# Shaping a nanobody against a DUF211 protein

The starting design is a 119-residue nanobody that rests all three of its binding loops (CDRs) on a DUF211 domain-containing protein from a Micrarchaeota archaeon. Every structure and outcome here is a model's prediction, untested in the laboratory.

Target: MTTIRRLVLDVMIPLNVPSSELALKLSKLTGVDGVDLLVTEVEHRIEKAKITMEGENINLDAVRTLLDKTGASLQGVDRITCGKRVVG

Starting binder: QVQLQESGGGLVQSGGSLRLSCAASRNISSLFWLGWYRQAPGNQRELVASITNRGSTKYVDSVKGRFTISRDIAENTVYLQMNSLNPEDTAVYYCKGERLGRGGKLEYWGKGTQVTVSS

Structure prediction before any mutation:
């Protein structure tokens, strides 16, 4: 079964939302094995982050919903890896 | 887009109270930050109180204990309860909202509502 195995996302996060809390919530989504969140910039009341997610079956719609729920904004998807193994 | 409209301003005697409302045209929970500003003639616009989408509030020292910011998500409205008003509170009060969009942070301002406190 072909599934999403890795995502690399560019995200903006309100500063009042702890980035550790967001990373933990994303890691608890069904089909996600791990999350790495790197804060790349801090601006007035917002953070920019690169989020790498790996797992056996990542649901991008669930990711978008969680981001929207926290007030975060998906700015772009830099990488999507699909299939039975991670390539690249 | 989000449109913000203030109401509730007017003339009030010193020691009195007013409740300002800021109605949003869309779901206010998408605004991660809302604030009330005020501007008296000849002065810079200053932040008075703010509330986040998680409910955390902040106030400038001059209004602490007298002003309370709150929100009603069902009504898409943010309130500023102003008690123990004095003439120095006289100003145009503006509502500001902030959200994150595809191109970064988006800011929205209301038109303002006049508050006049007579001695």
């Amino acid at each position: 079964m072909t599934t999403i195995r890795r995502l690399v996302l560019d995200v903006m996060i309100p500063l009042n939302v702890p980035s550790s809390e967001l990373a933990l919530k994303l890691s608890k989504l069904t089909g996600v094995d791990g999350v790495d969140l790197l804060v790349t910039e801090v601006e007035h009341r917002i953070e920019k982050a690169k989020i790498t997610m790996e797992g056996e079956n990542i649901n991008l719609d669930a990711v978008r919903t969680l981001l929207d729920k926290t007030g975060a904004s998906l700015q772009g998807v830099d990488r999507i890896t699909c299939g039975k193994r991670v390539v690249g | 887009q989000v449109q913000l409209q203030e109401s509730g301003g007017g003339l009030v005697q010193s020691g009195g109270s007013l409740r300002l409302s800021c109605a949003a045209s869309r779901n206010i929970s998408s605004l991660f930050w809302l604030g009330w500003y005020r501007q008296a003639p000849g002065n810079q616009r200053e932040l008075v109180a703010s509330i986040t989408n998680r409910g955390s509030t902040k106030y400038v020292d001059s209004v602490k204990g007298r002003f309370t910011i709150s929100r009603d998500i069902a009504e898409n409205t943010v309130y500023l309860q102003m008690n123990s008003l004095n003439p120095e509170d006289t100003a145009v009060y503006y509502c500001k909202g902030e959200r994150l969009g595809r191109g970064g942070k988006l800011e929205y301002w209301g038109k303002g509502t006049q508050v006049t406190v007579s001695s």

Numbering runs sequentially along each chain, with no antibody scheme. Binder F32 in CDR1 and L100 in CDR3 share a nonpolar patch around target P14 and I46. In CDR2, N53 hydrogen-bonds to target N16 and T70, and R54 pairs with target E21. Target R45 lies against binder W33 and forms a salt bridge with binder E98.

All edits are to the binder. Each trial is compared with the baseline, the best design so far.

## The CDR2 contacts and the CDR3 flank

Q: What does N53F/G104L do in trial 1?

A: It underperforms badly in silico, with no reliable pose. Phenylalanine cannot make N53's hydrogen bonds to target N16 and the T70 backbone. Leucine also adds bulk where G104 only grazes target M12 and Q75, so either edit could be responsible.

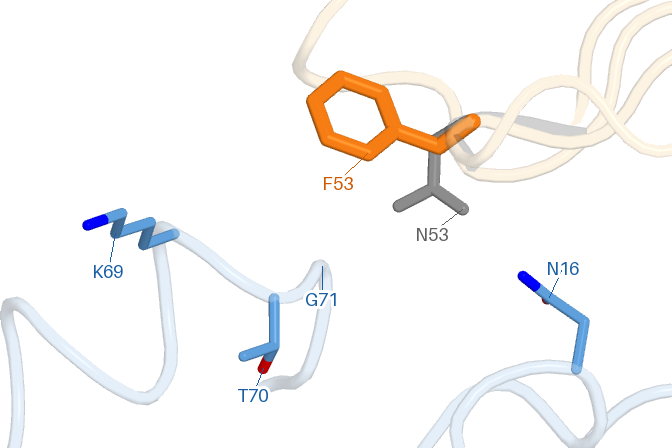
N53F is overlaid on the baseline pose, with the old side chain gray, the new one orange and target N16, K69, T70 and G71 blue. Here and below, any dashes link polar atoms that lie close in one sampled model; the text goes by what most predictions agree on, which may be fewer bonds.

Q: How does R54F/R102G fare in trial 2?

A: A far weaker binder is expected, and its placement is uncertain. R54 lies against target V17 and forms a salt bridge with E21, which an uncharged ring cannot replace. R102 has less to lose, only brushing target S73 and Q75.

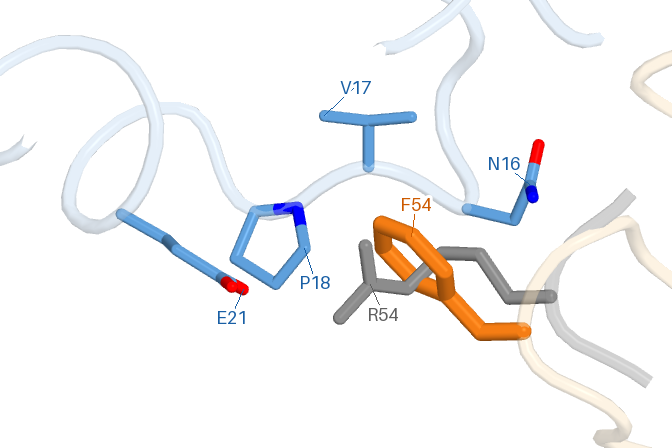
R54F is shown with target N16, V17, P18 and E21.

Q: What follows from S56V/K105L in trial 3?

A: The variant underperforms in silico and finds no dependable pose. S56 has no lasting target contact, whereas K105 hydrogen-bonds to the backbone of target H44. Losing lysine's amino group is a plausible cause.

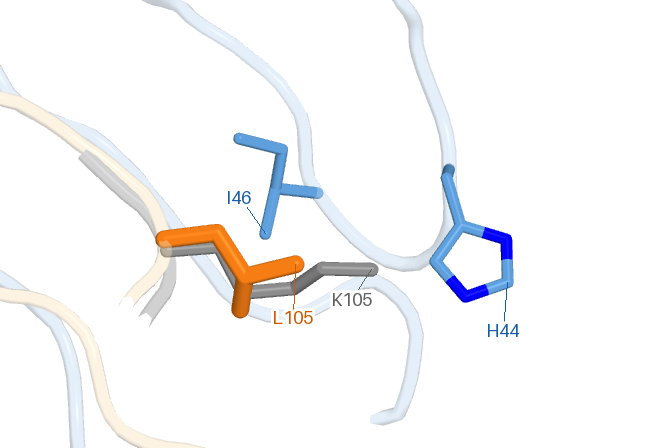
K105L appears beside target H44 and I46.

## The patch around target P14

Q: Trial 4 makes F32V/R102N. With what result?

A: It is expected to bind much more weakly, and no clear pose emerges. Valine may be too short to span target P14 and I46 as F32 does, though the R102 edit could contribute.

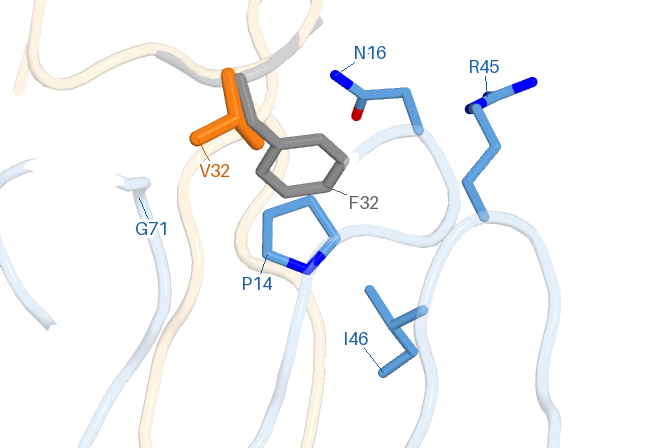
F32V is overlaid on the baseline pose near target P14, R45 and I46.

Q: What happens with F32G/L100F in trial 5?

A: This pair underperforms severely in silico and cannot be placed with confidence. Glycine removes F32's ring, while phenylalanine enlarges a side chain that sits against target M12, I13, P14 and I46. A ring at 100 apparently cannot stand in for one at 32.

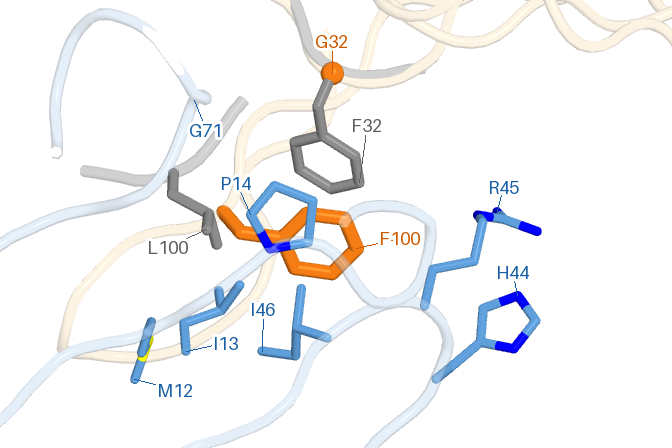
L100F and F32G are overlaid on the baseline pose by target M12, I13, P14 and I46.

Q: And S30F/L100Y in trial 6?

A: The prediction is a far weaker binder with no settled pose. S30 has no regular contact to lose. Tyrosine may bring a polar hydroxyl into leucine's largely nonpolar surroundings, but the added bulk at 30 could also matter.

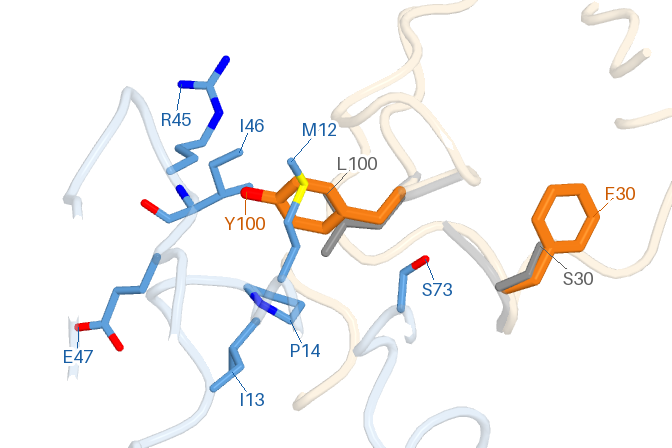
L100Y and S30F are overlaid on the baseline pose near target M12, P14, I46 and S73.

## Around target N16, R45 and S73

Q: What comes of T52W/S56D in trial 7?

A: It outperforms the baseline in silico, and both edits carry forward. T52 touches only target N16, while tryptophan's broad ring also reaches R45. D56 merely skims target N16. The added packing probably outweighs the loss of N53's bond to target T70 and R54's contact with target V17, although the edits are not tested separately.

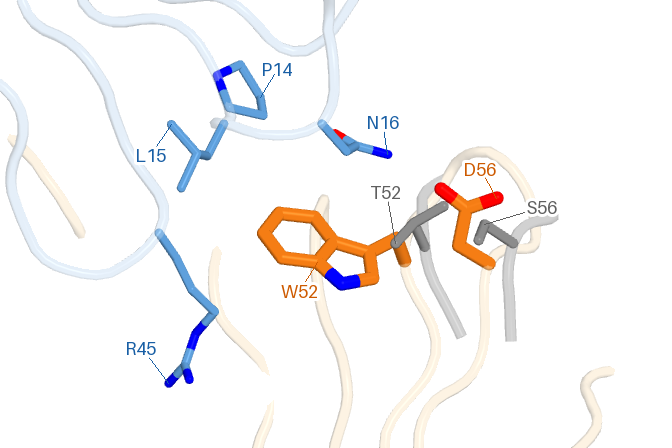
T52W and S56D are shown with target P14, L15, N16 and R45.

Q: How does L100Y/R102G compare in trial 8?

A: It is expected to be a weaker binder. Y100 hydrogen-bonds to the backbone of target G71 but gives up leucine's packing on I13 and I46, and G102 only grazes target Q75. Contacts appear elsewhere, but N53 loses its bond to target N16 and R54 its salt bridge, suggesting a costly shift in how the binder sits.

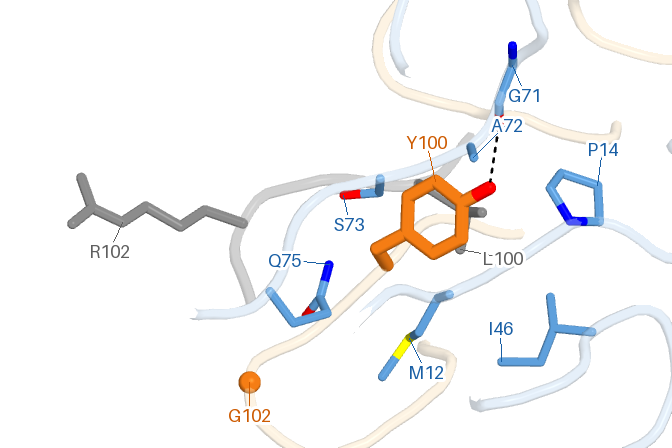
L100Y and R102G appear with target M12, P14, G71, S73 and Q75.

Q: What is the effect of E98Y/R102L in trial 9?

A: The design underperforms by a wide margin in silico, leaving its pose unresolved. Tyrosine removes the negative charge that pairs with target R45. Binder K96 and K105 are both positive and close to that arginine, so their repulsion may now go unbalanced.

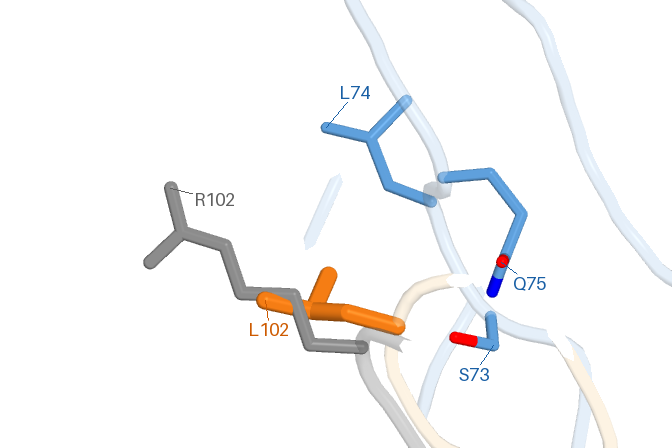
R102L is overlaid on the baseline pose beside target S73, L74 and Q75.

Q: Where does W52T/L100Y lead in trial 10?

A: Much weaker binding is expected, with no trustworthy pose. The edits remove the ring that meets target N16 and R45 and repeat the tyrosine at 100. The drop exceeds trial 8's, which fits a useful role for W52.

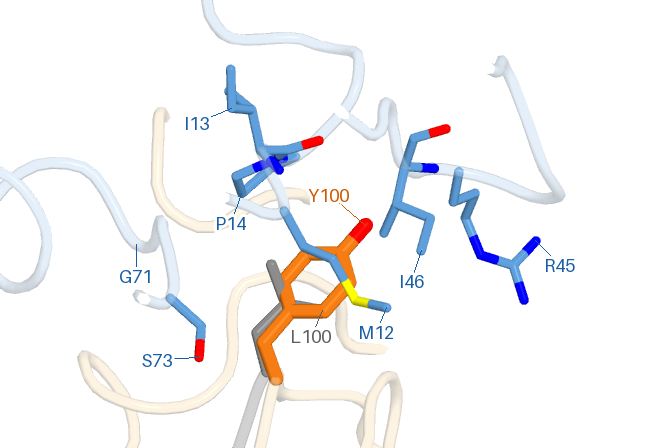
L100Y is overlaid on the baseline pose among target M12, I13, P14 and I46.

## The side chains flanking target P14 and I46

Q: What does F32I/R102T do in trial 11?

A: In silico, it underperforms heavily. I32 keeps contact with target P14 but loses I46, while T102 stays marginal near target Q75. Nonpolar character alone seems insufficient at 32, where the ring's reach may matter.

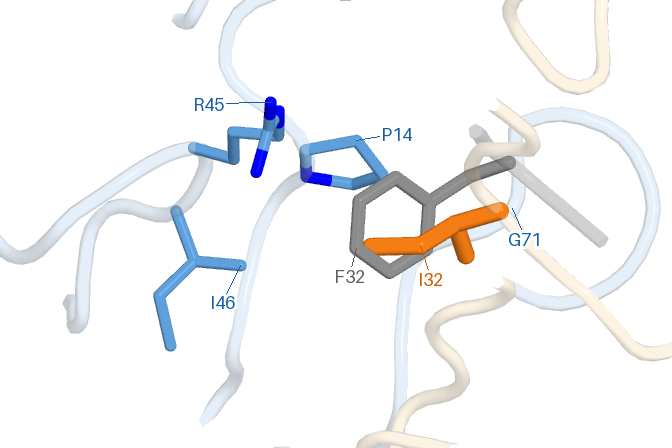
F32I is shown with target P14, R45, I46 and G71.

Q: How about F32W/G104S in trial 12?

A: It is expected to be a far weaker binder, and its position is unclear. Tryptophan may be too large for F32's place on target P14 and I46. Serine could also disturb the loop where, in this baseline, G104's backbone hydrogen-bonds to target Q75.

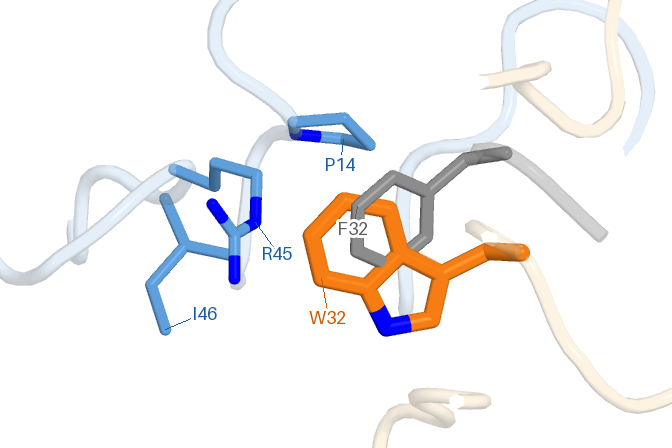
F32W appears beside target P14, R45 and I46.

Q: Trial 13 combines W52T/K105L. How does it fare?

A: It greatly underperforms the baseline in silico. T52 retains target N16 but no longer reaches R45, and L105 loses lysine's bond to target H44. F32 also slips off target I46, so the hold on that whole stretch appears to loosen.

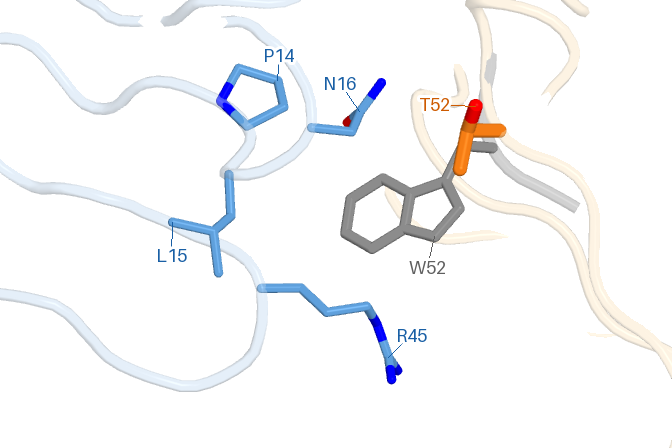
W52T is shown with target P14, L15, N16 and R45.

Q: What results from L100F/R102G in trial 14?

A: It performs about level with the baseline in silico and is not kept. F100 meets the same target residues as leucine, and G102 remains peripheral. This variant differs from trial 8 only by lacking tyrosine's hydroxyl, which points to that group as the liability there. It also casts suspicion on F32G in trial 5.

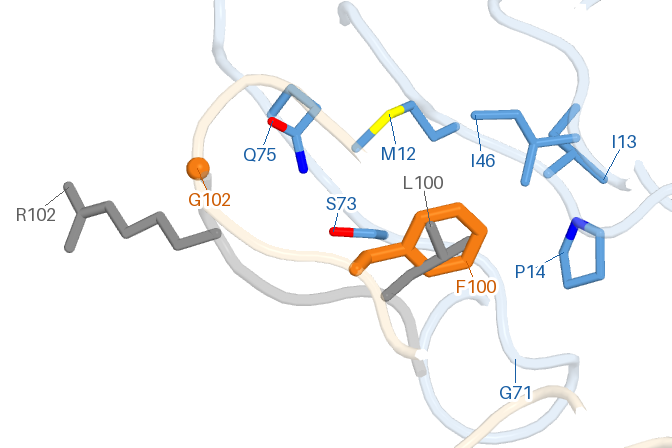
L100F and R102G appear with target M12, I13, P14, I46, S73 and Q75.

## The edge from target T70 to Q75

Q: What happens with N53H/R102L in trial 15?

A: A stronger binder is expected, and it becomes the baseline. H53 trades asparagine's bond to target N16 for one to the T70 backbone and also rests on P14, a dual role that suits a polar ring. L102 settles against target Q75, which arginine only brushed. Elsewhere, W52 gains target P14 and R54 regains target V17, while L100 loses target I13 and G101 its bond to target S73. Either edit, or both, may supply the gain.

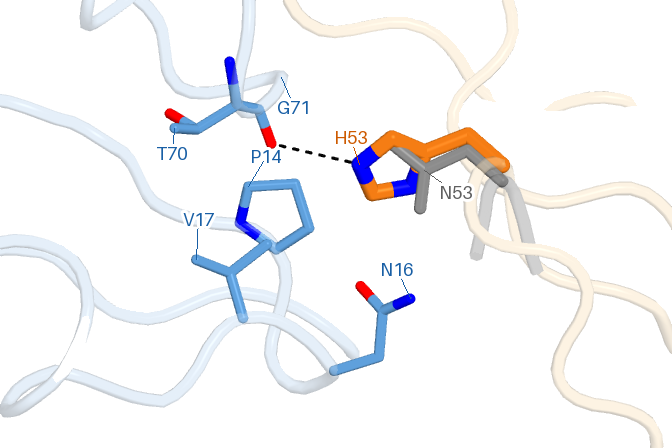
N53H is shown with target P14, N16, V17, T70 and G71.

Q: How does H53Q/K105L do in trial 16?

A: The pair underperforms sharply in silico. Q53 loses histidine's packing and hydrogen bond, hardly reaching target T70 and G71. L105 leans on target H44 without bonding to its backbone, and a new bond from binder E98 to H44 apparently fails to compensate.

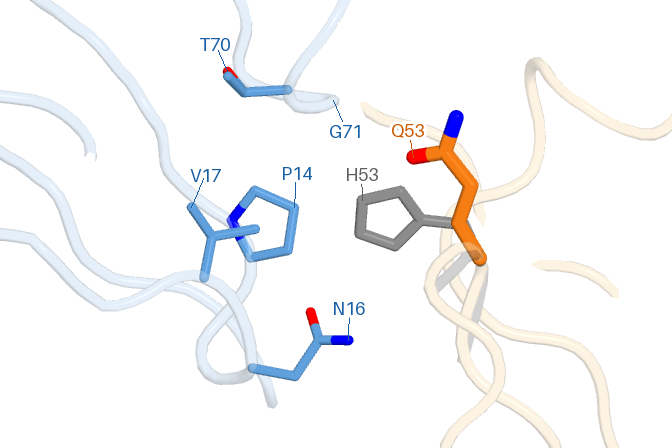
H53Q appears with target P14, N16, V17, T70 and G71.

Q: What follows from K58N/G104K in trial 17?

A: It outperforms the baseline in silico, and both edits are kept. The contacts do not explain why. Position 58 makes no lasting contact before or after, K104 only grazes target M12, and L100 loses its packing on target I46.

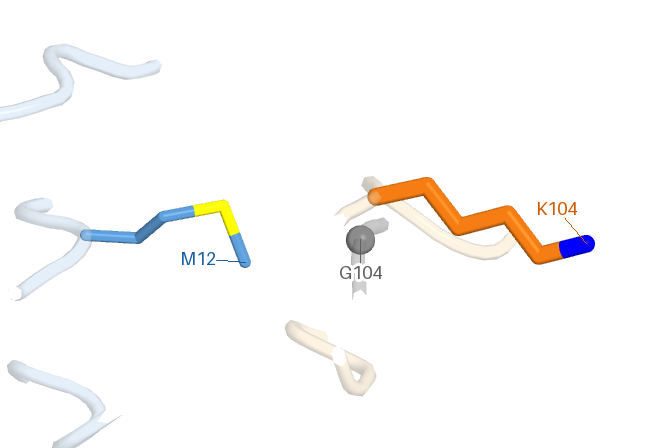
G104K is shown beside target M12.

## The whole interface

The best design carries T52W/N53H/S56D/K58N/R102L/G104K. It has a confidently modelled interface and is expected to be a far stronger binder than the start.

Final binder: QVQLQESGGGLVQSGGSLRLSCAASRNISSLFWLGWYRQAPGNQRELVASIWHRGDTNYVDSVKGRFTISRDIAENTVYLQMNSLNPEDTAVYYCKGERLGLGKKLEYWGKGTQVTVSS

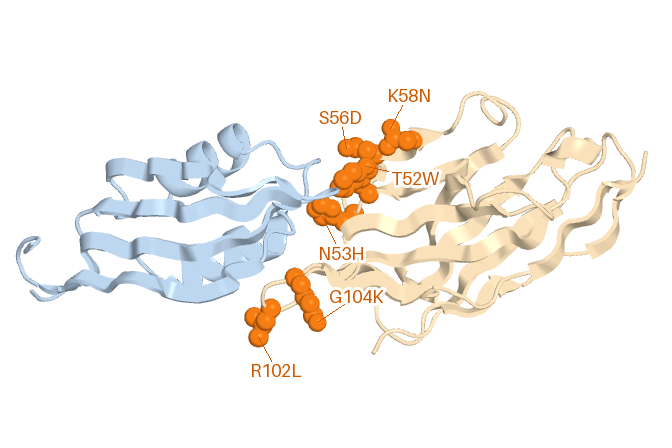
The final complex shows the target in pale blue and the binder in pale orange, with side chains changed from the start as orange spheres.

The predictions favor nonpolar cover for target P14 and its neighbors. At binder position 32 that means phenylalanine, since variants with glycine, valine, isoleucine or tryptophan all fare much worse. Position 100 takes leucine or phenylalanine.

In CDR2, they favor tryptophan at 52 across target P14, N16 and R45, histidine at 53 to pack and bond to the target T70 backbone, and arginine at 54 opposite target E21. Target R45 is met by binder W33 and an acidic side chain at 98, while lysine at 105 bonds to the target H44 backbone. The CDR3 backbone at G101 and G103 holds target Q75, and nearby positions 102 and 104 accept leucine and lysine.

Because the edits come in pairs, most single-position preferences remain inferences. Within that limit, the predictions argue against resizing F32, shrinking W52, placing tyrosine at 100, or swapping the polar groups at 53, 54, 98 and 105 for largely hydrophobic side chains.